Substitutions in a minibinder against FlhC

The target is the flagellar transcriptional regulator FlhC from Pseudomonadota: MTRPESIEREAADVCLAAELIRLGARMQLLEAETSLSRERLLKLYKEIRHASPPKGMLPFSTDWFMTWQPNVHASLFMNLHRRVRQSGAAEGVHALIAAYHLYLDQIDAIGTDPVLSITRAWTLLRFFEAELVQLTPCSCCGGEFLTHAYEPAKTFVCGICHMPSRAGSSRTSAKTAISRGQKRLSAQPA

The starting design is a 64-residue minibinder: MEEEIEKAIEEFFERAGFLVQYLGPAGDYDALAKSLKRLYEEFKERIKEIIREAKRKKKKKRRR

Predicted starting complex, target first:
Amino acid sequence: MTRPESIEREAADVCLAAELIRLGARMQLLEAETSLSRERLLKLYKEIRHASPPKGMLPFSTDWFMTWQPNVHASLFMNLHRRVRQSGAAEGVHALIAAYHLYLDQIDAIGTDPVLSITRAWTLLRFFEAELVQLTPCSCCGGEFLTHAYEPAKTFVCGICHMPSRAGSSRTSAKTAISRGQKRLSAQPA
Amino acid sequence: MEEEIEKAIEEFFERAGFLVQYLGPAGDYDALAKSLKRLYEEFKERIKEIIREAKRKKKKKRRR
Repeated sequence: MTRPESIEREAADVCLAAELIRLGARMQLLEAETSLSRERLLKLYKEIRHASPPKGMLPFSTDWFMTWQPNVHASLFMNLHRRVRQSGAAEGVHALIAAYHLYLDQIDAIGTDPVLSITRAWTLLRFFEAELVQLTPCSCCGGEFLTHAYEPAKTFVCGICHMPSRAGSSRTSAKTAISRGQKRLSAQPA
Repeated sequence: MEEEIEKAIEEFFERAGFLVQYLGPAGDYDALAKSLKRLYEEFKERIKEIIREAKRKKKKKRRR
């Protein structure tokens, strides 16, 4: 596919990648969802973030999404993503972006810090496509929350209706993960 | 005691905010109202427990 060197199409790809980078997307997401070369993504990332992208493995387990605070946040994102898709407002990576902005807005309105990164939201959508997870209505409130796809659907009570001990739910590492595992060592002189 | 009550209030509002975001778009206001009432009753019981704990600690202090 040697395609055209459409300036308009390349500009759209750069804008998409830049938006994802500003939202904290990891390179794996950028490579999967944009048509820019790895070399161009690295250059753009450095221009926007003034640092190299973080290295390390992506989360590839459904179990993280089943712990209390991640479950509540990720389930909210999934409900928003479903609404975006059903409304026809966006598809593909644009539905991810739209739903993630809504998630951030709603978390801010609630007055708490976001726990879900855009890369984890993207990974979650892949778990849904692979049918590893599902949304299950809570027997108390009726809200829909993430559960394992093959988990027995006997009686499910969500983390909002039955909150575990507060002492074990606060995660400083989750805040660090949201701000990326990479520290900005300095404001760069150009 | 005052700080514990403030934390309980913050927790109540956070959970209520999540319920609104989860249940509001569905438009089932009866389910939302019932869920908020359950949360409010739990909050009331937590406040009572905080007050009991404070009275117990005050009682220990006076034994000197």

The site combines a helical surface of FlhC, including V72, L76, R83, Q106 and I110, with strand residue F145 and loops carrying C140, C141, I160, C161 and M163. The binder meets it mainly through helix 1. Below, residues numbered up to 64 are the binder's, and higher numbers are the target's. All structures and outcomes are computational predictions, untested by experiment. Each candidate is compared with the parent sequence, the best design up to that point.

The first candidate combines F18V in helix 1 with R38Y in helix 2. Predicted affinity decreases sharply. F18 lies against target V72, H73, L76, I107, I110 and I160, while R38 only grazes C140 and C161. The candidate cannot be placed reliably, so its contacts are unknown. Losing the ring is a plausible cause, though the pair does not isolate it.

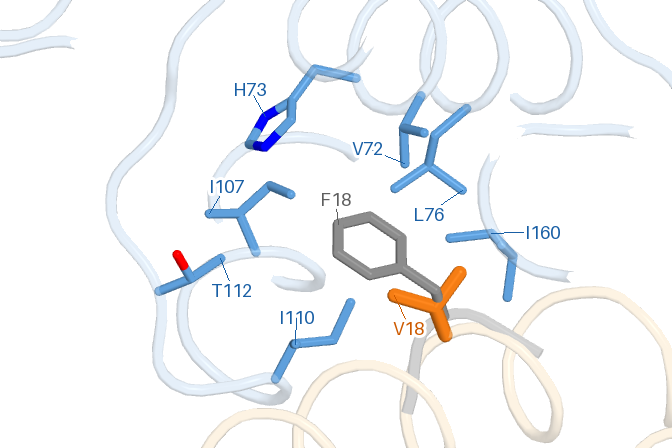
F18V overlaid on the parent's pose near target V72, L76, I110 and I160, with the old side chain gray, the new one orange and target residues blue. The close-ups each come from a single predicted structure, whose polar contacts are dashed; the text goes by what most predictions agree on, which may be fewer bonds.

Q21L, in helix 1, increases predicted affinity and is carried forward. Glutamine hydrogen bonds to target Q106 and rests against I110. Leucine gives up the bond, keeps both neighbors and reaches L76, which binder F18 no longer touches. A nonpolar side chain seems to suit the space between L76 and I110 better than an amide.

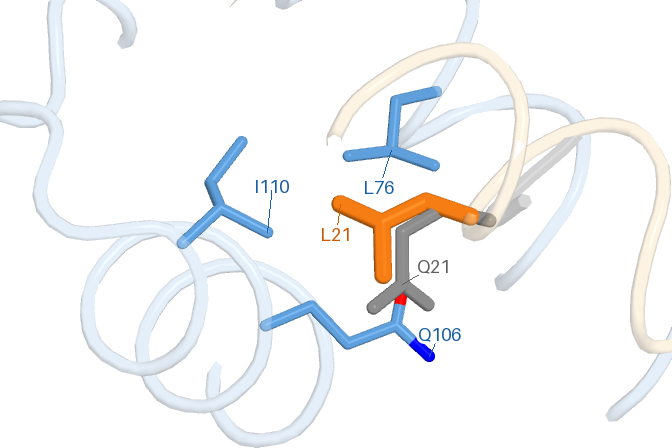
Q21L beside target L76, Q106 and I110.

With Y22F at the next position, predicted affinity increases, and the parent sequence takes the substitution. Tyrosine hydrogen bonds to the backbone of target V72 and L76. Phenylalanine keeps the ring against S75, L76 and F145, and trades contact with I160 for packing against V72. The hydroxyl may gain too little from an already hydrogen-bonded helical backbone to repay its removal from water.

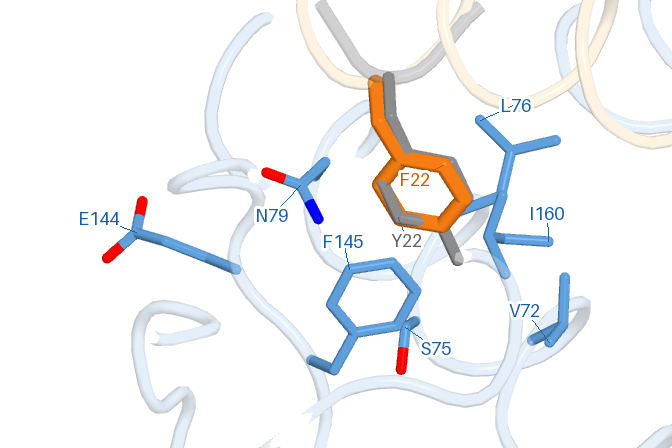
Y22F among target V72, S75, L76 and F145.

F18V alone gives a large decrease in predicted affinity. Valine still touches target V72 and I160 but loses H73, I107 and I110, and binder F22 also parts from V72. The short, branched side chain apparently cannot span the patch that the ring covers, which could account for much of the first candidate's result.

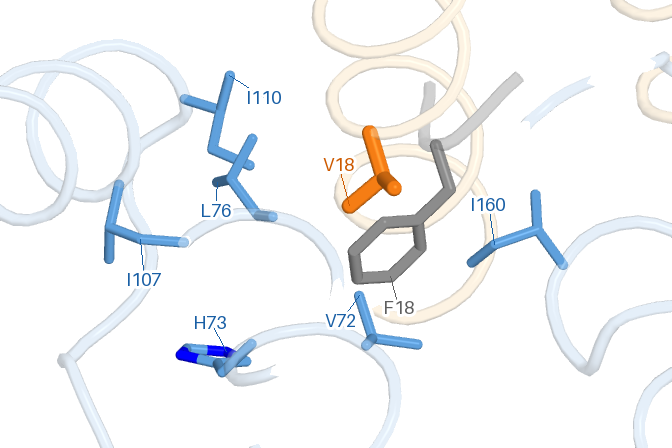
F18V with target V72, H73, I107, I110 and I160.

Pairing E14Q with L21M in helix 1 leaves predicted affinity about the same, and neither is kept. Position 14 exchanges a hydrogen bond to target T112 for one to the G111 backbone, and now meets I110. Methionine retains Q106 and I110 but loses L76. The effects could each be small, or they could cancel.

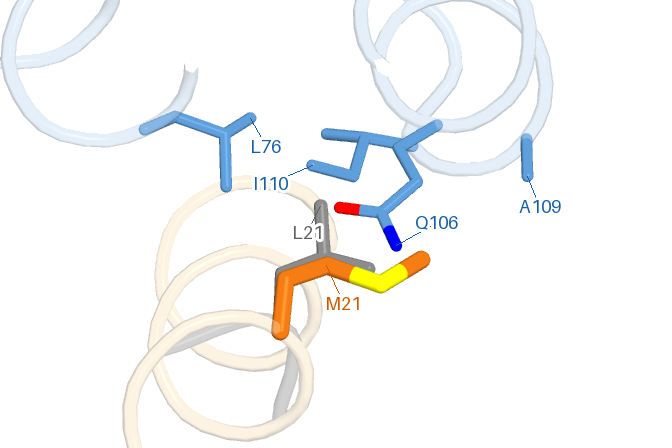
L21M near target L76, Q106 and I110.

For A31Q, in helix 2, predicted affinity is essentially unchanged. Alanine only brushes target C141, whereas glutamine rests against it and hydrogen bonds to the C140 backbone. The cost of ordering and desolvating a flexible polar side chain may offset that bond. The parent sequence keeps A31.

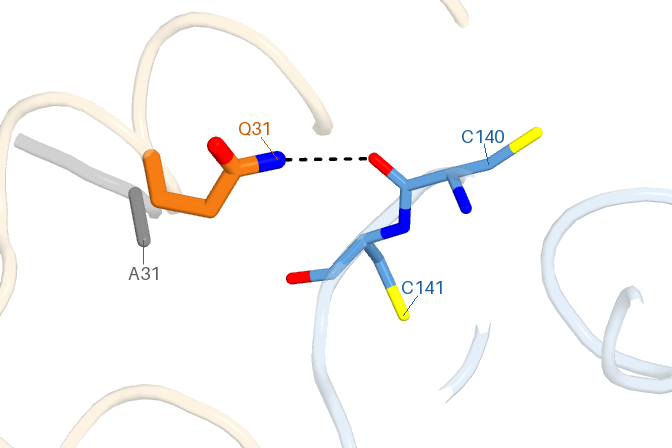
A31Q next to target C140 and C141.

The next candidate carries L19F in helix 1 and R38A in helix 2. Predicted affinity holds about level, so the parent sequence stands. Phenylalanine adds target C161 to leucine's contacts with C141 and I160, while alanine loses arginine's packing and backbone hydrogen bond at C140. A gain may balance a loss, or neither may matter much.

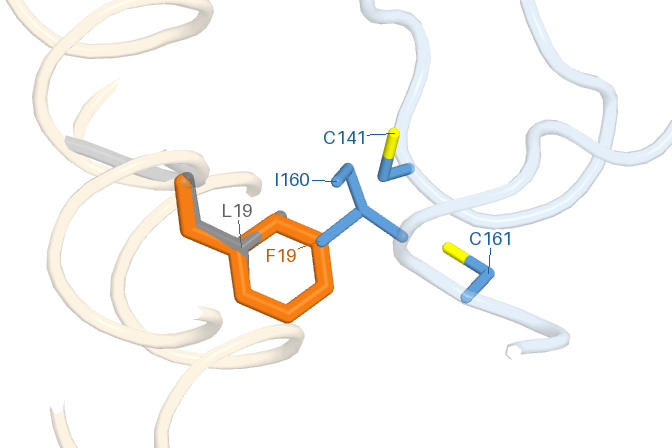
L19F against target C141, I160 and C161.

Together, E14D in helix 1 and E42N in helix 2 decrease predicted affinity. The shorter aspartate loses the hydrogen bond to target T112. Position 42, previously just within reach of C161, now meets M163, while binder E11 loses M163. Binder R15 gains a hydrogen bond to the G159 backbone and F22 reaches I160, but these apparently do not compensate. Neither substitution can be blamed separately.

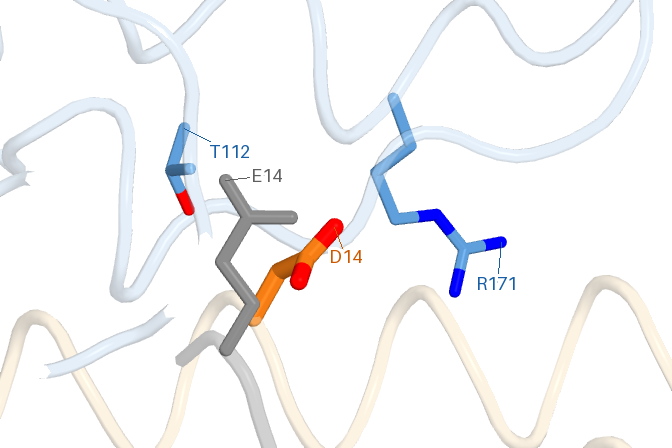
E14D near target T112 and R171.

With E10D and R15E, both in helix 1, predicted affinity decreases. Position 10 has no persistent target contact in either form. R15 hydrogen bonds to the backbone of target I160, whereas glutamate keeps only the M163 contact, and binder E11 loses its own contact with M163. R15E is the likelier cause, since a carboxylate cannot donate a hydrogen bond to a backbone carbonyl.

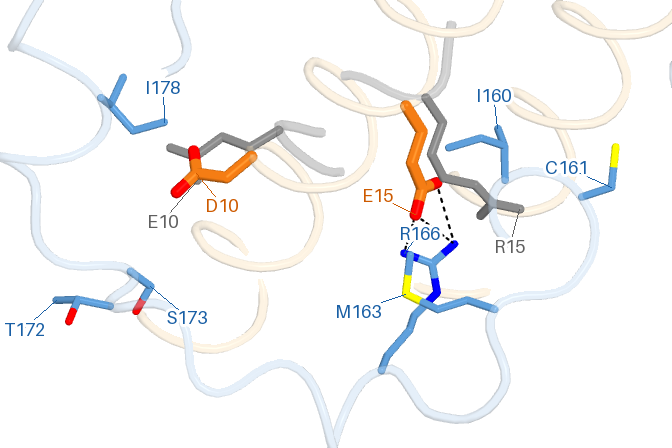
R15E and E10D with target I160, C161, M163 and R166.

E14L and P25N, at opposite ends of the contact face of helix 1, increase predicted affinity, and both enter the parent sequence. Leucine replaces the hydrogen bond to target T112 with packing against it. Proline simply leans on R83, whereas N25 hydrogen bonds to R83 through its own backbone and also bonds to Q106. Either substitution, or both, could supply the gain.

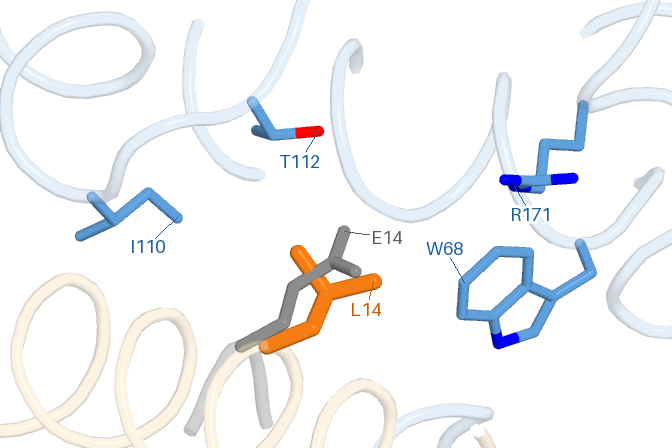
E14L among target W68, I110, T112 and R171.

L21F brings a decrease in predicted affinity. The ring keeps target L76 and Q106 but leaves I110 for N79 and L80. Elsewhere, binder L19 loses C141, F22 loses V72, and N25 loses its backbone bond to R83. The bulkier residue seems to be accommodated at its neighbors' expense.

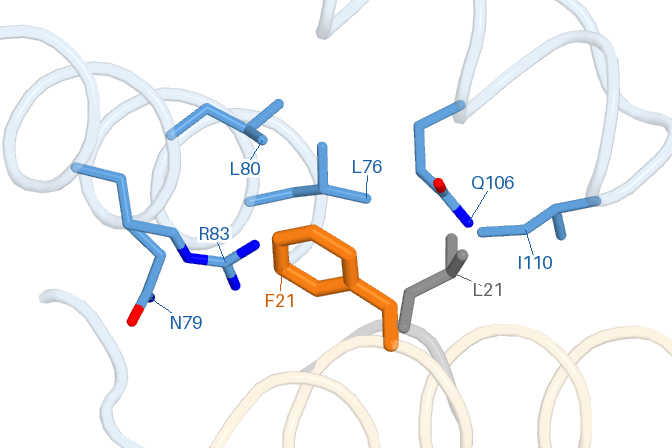
L21F with target L76, N79, L80, Q106 and I110.

A26L, in helix 1, makes little difference to predicted affinity and is not retained. Alanine has no lasting target contact, and leucine only skims R82, G142 and G143, although binder N25 gains a hydrogen bond to R83. The position is probably too peripheral to bury much added surface.

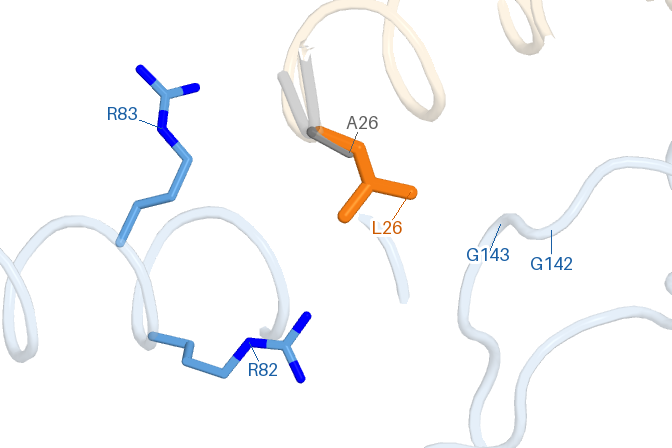
A26L near target R82, R83, G142 and G143.

When L19R is combined with the reversion F22Y, predicted affinity decreases steeply. Arginine keeps target I160 but exchanges C141 for C161, and tyrosine restores its bonds to the V72 and L76 backbone. Binder L23 also loses C141, and R38 loses its bond to the C140 backbone. The earlier comparison disfavors tyrosine, and a charge at position 19 may add to the cost by unsettling contacts along this loop.

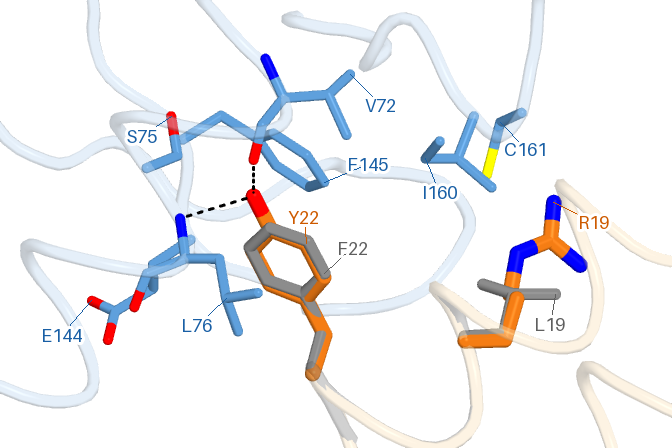
F22Y and L19R with target V72, L76, F145, I160 and C161.

R15W with A26D decreases predicted affinity. Tryptophan keeps target I160 and M163 and adds W68 and V72, but loses arginine's bonds to the I160 and C161 backbone. Position 26 still makes no regular contact. The binder shifts: L14 gains I110, F22 gains I160 and N25 settles against R83, while E11 loses M163, F18 loses I160 and L19 loses C141. This suggests that R15 helps position the helix, though A26D is not excluded as a cause.

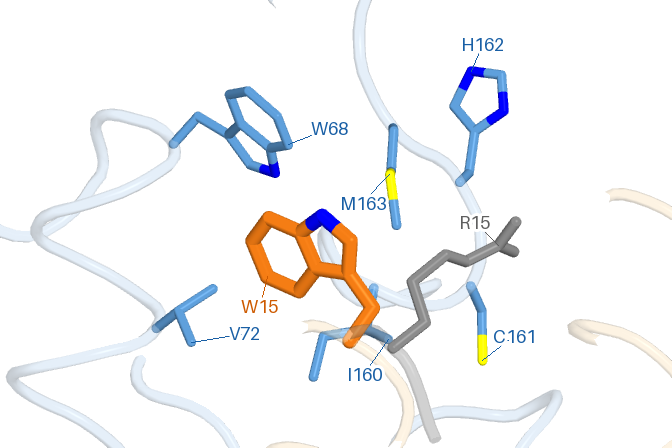
R15W among target W68, V72, I160, C161 and M163.

After N25Y, predicted affinity decreases. Tyrosine lies against target R83, as proline did, and the hydrogen bonds to R83 and Q106 disappear. This single substitution suggests that asparagine's polar contacts are worth more here than aromatic bulk.

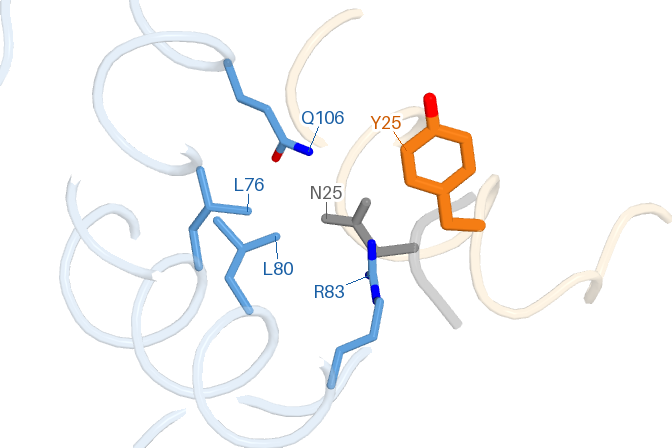
N25Y beside target L80, R83 and Q106.

L19Y leaves predicted affinity roughly where it is, and leucine stays. Like phenylalanine, tyrosine keeps target C141 and I160 and adds C161. The position appears to have room for a ring without benefiting from one.

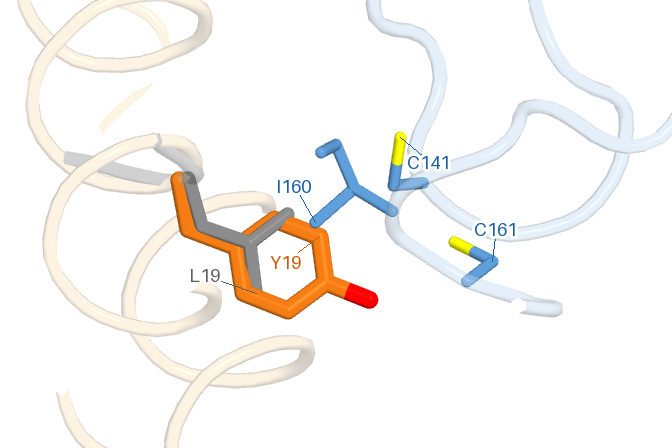
L19Y against target C141, I160 and C161.

The best design carries E14L, Q21L, Y22F and P25N, with a confidently modelled interface and much higher predicted affinity than the start: MEEEIEKAIEEFFLRAGFLVLFLGNAGDYDALAKSLKRLYEEFKERIKEIIREAKRKKKKKRRR

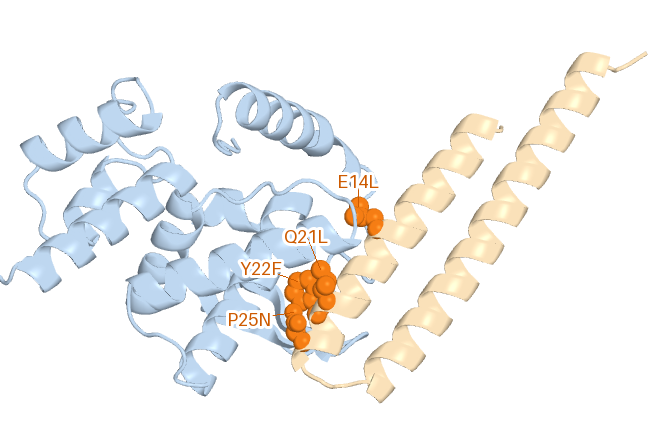
The final complex, with FlhC pale blue, the binder pale orange and the substituted side chains as orange spheres.

Against FlhC, the predictions favor a helix with a nonpolar center and hydrogen bonds on either side. The center needs the F18 ring spanning target V72, H73, I107, I110 and I160, phenylalanine at 22 against L76 and F145, and a medium-sized nonpolar residue such as leucine at 21, between L76 and I110. Position 19 accepts leucine or a ring against C141 and I160. On the flanks, the models favor R15 bonding to the I160 and C161 backbone and N25 bonding to R83 and Q106. Leucine fits at 14, though the evidence at both 14 and 15 comes only from paired substitutions.

The predictions argue against valine at 18, a ring at 21, and tyrosine at 22 or 25. Less certainly, they disfavor aspartate at 14, glutamate or tryptophan at 15, and arginine at 19. Extra contacts from the peripheral positions 26 and 31 bring no evident gain in predicted affinity.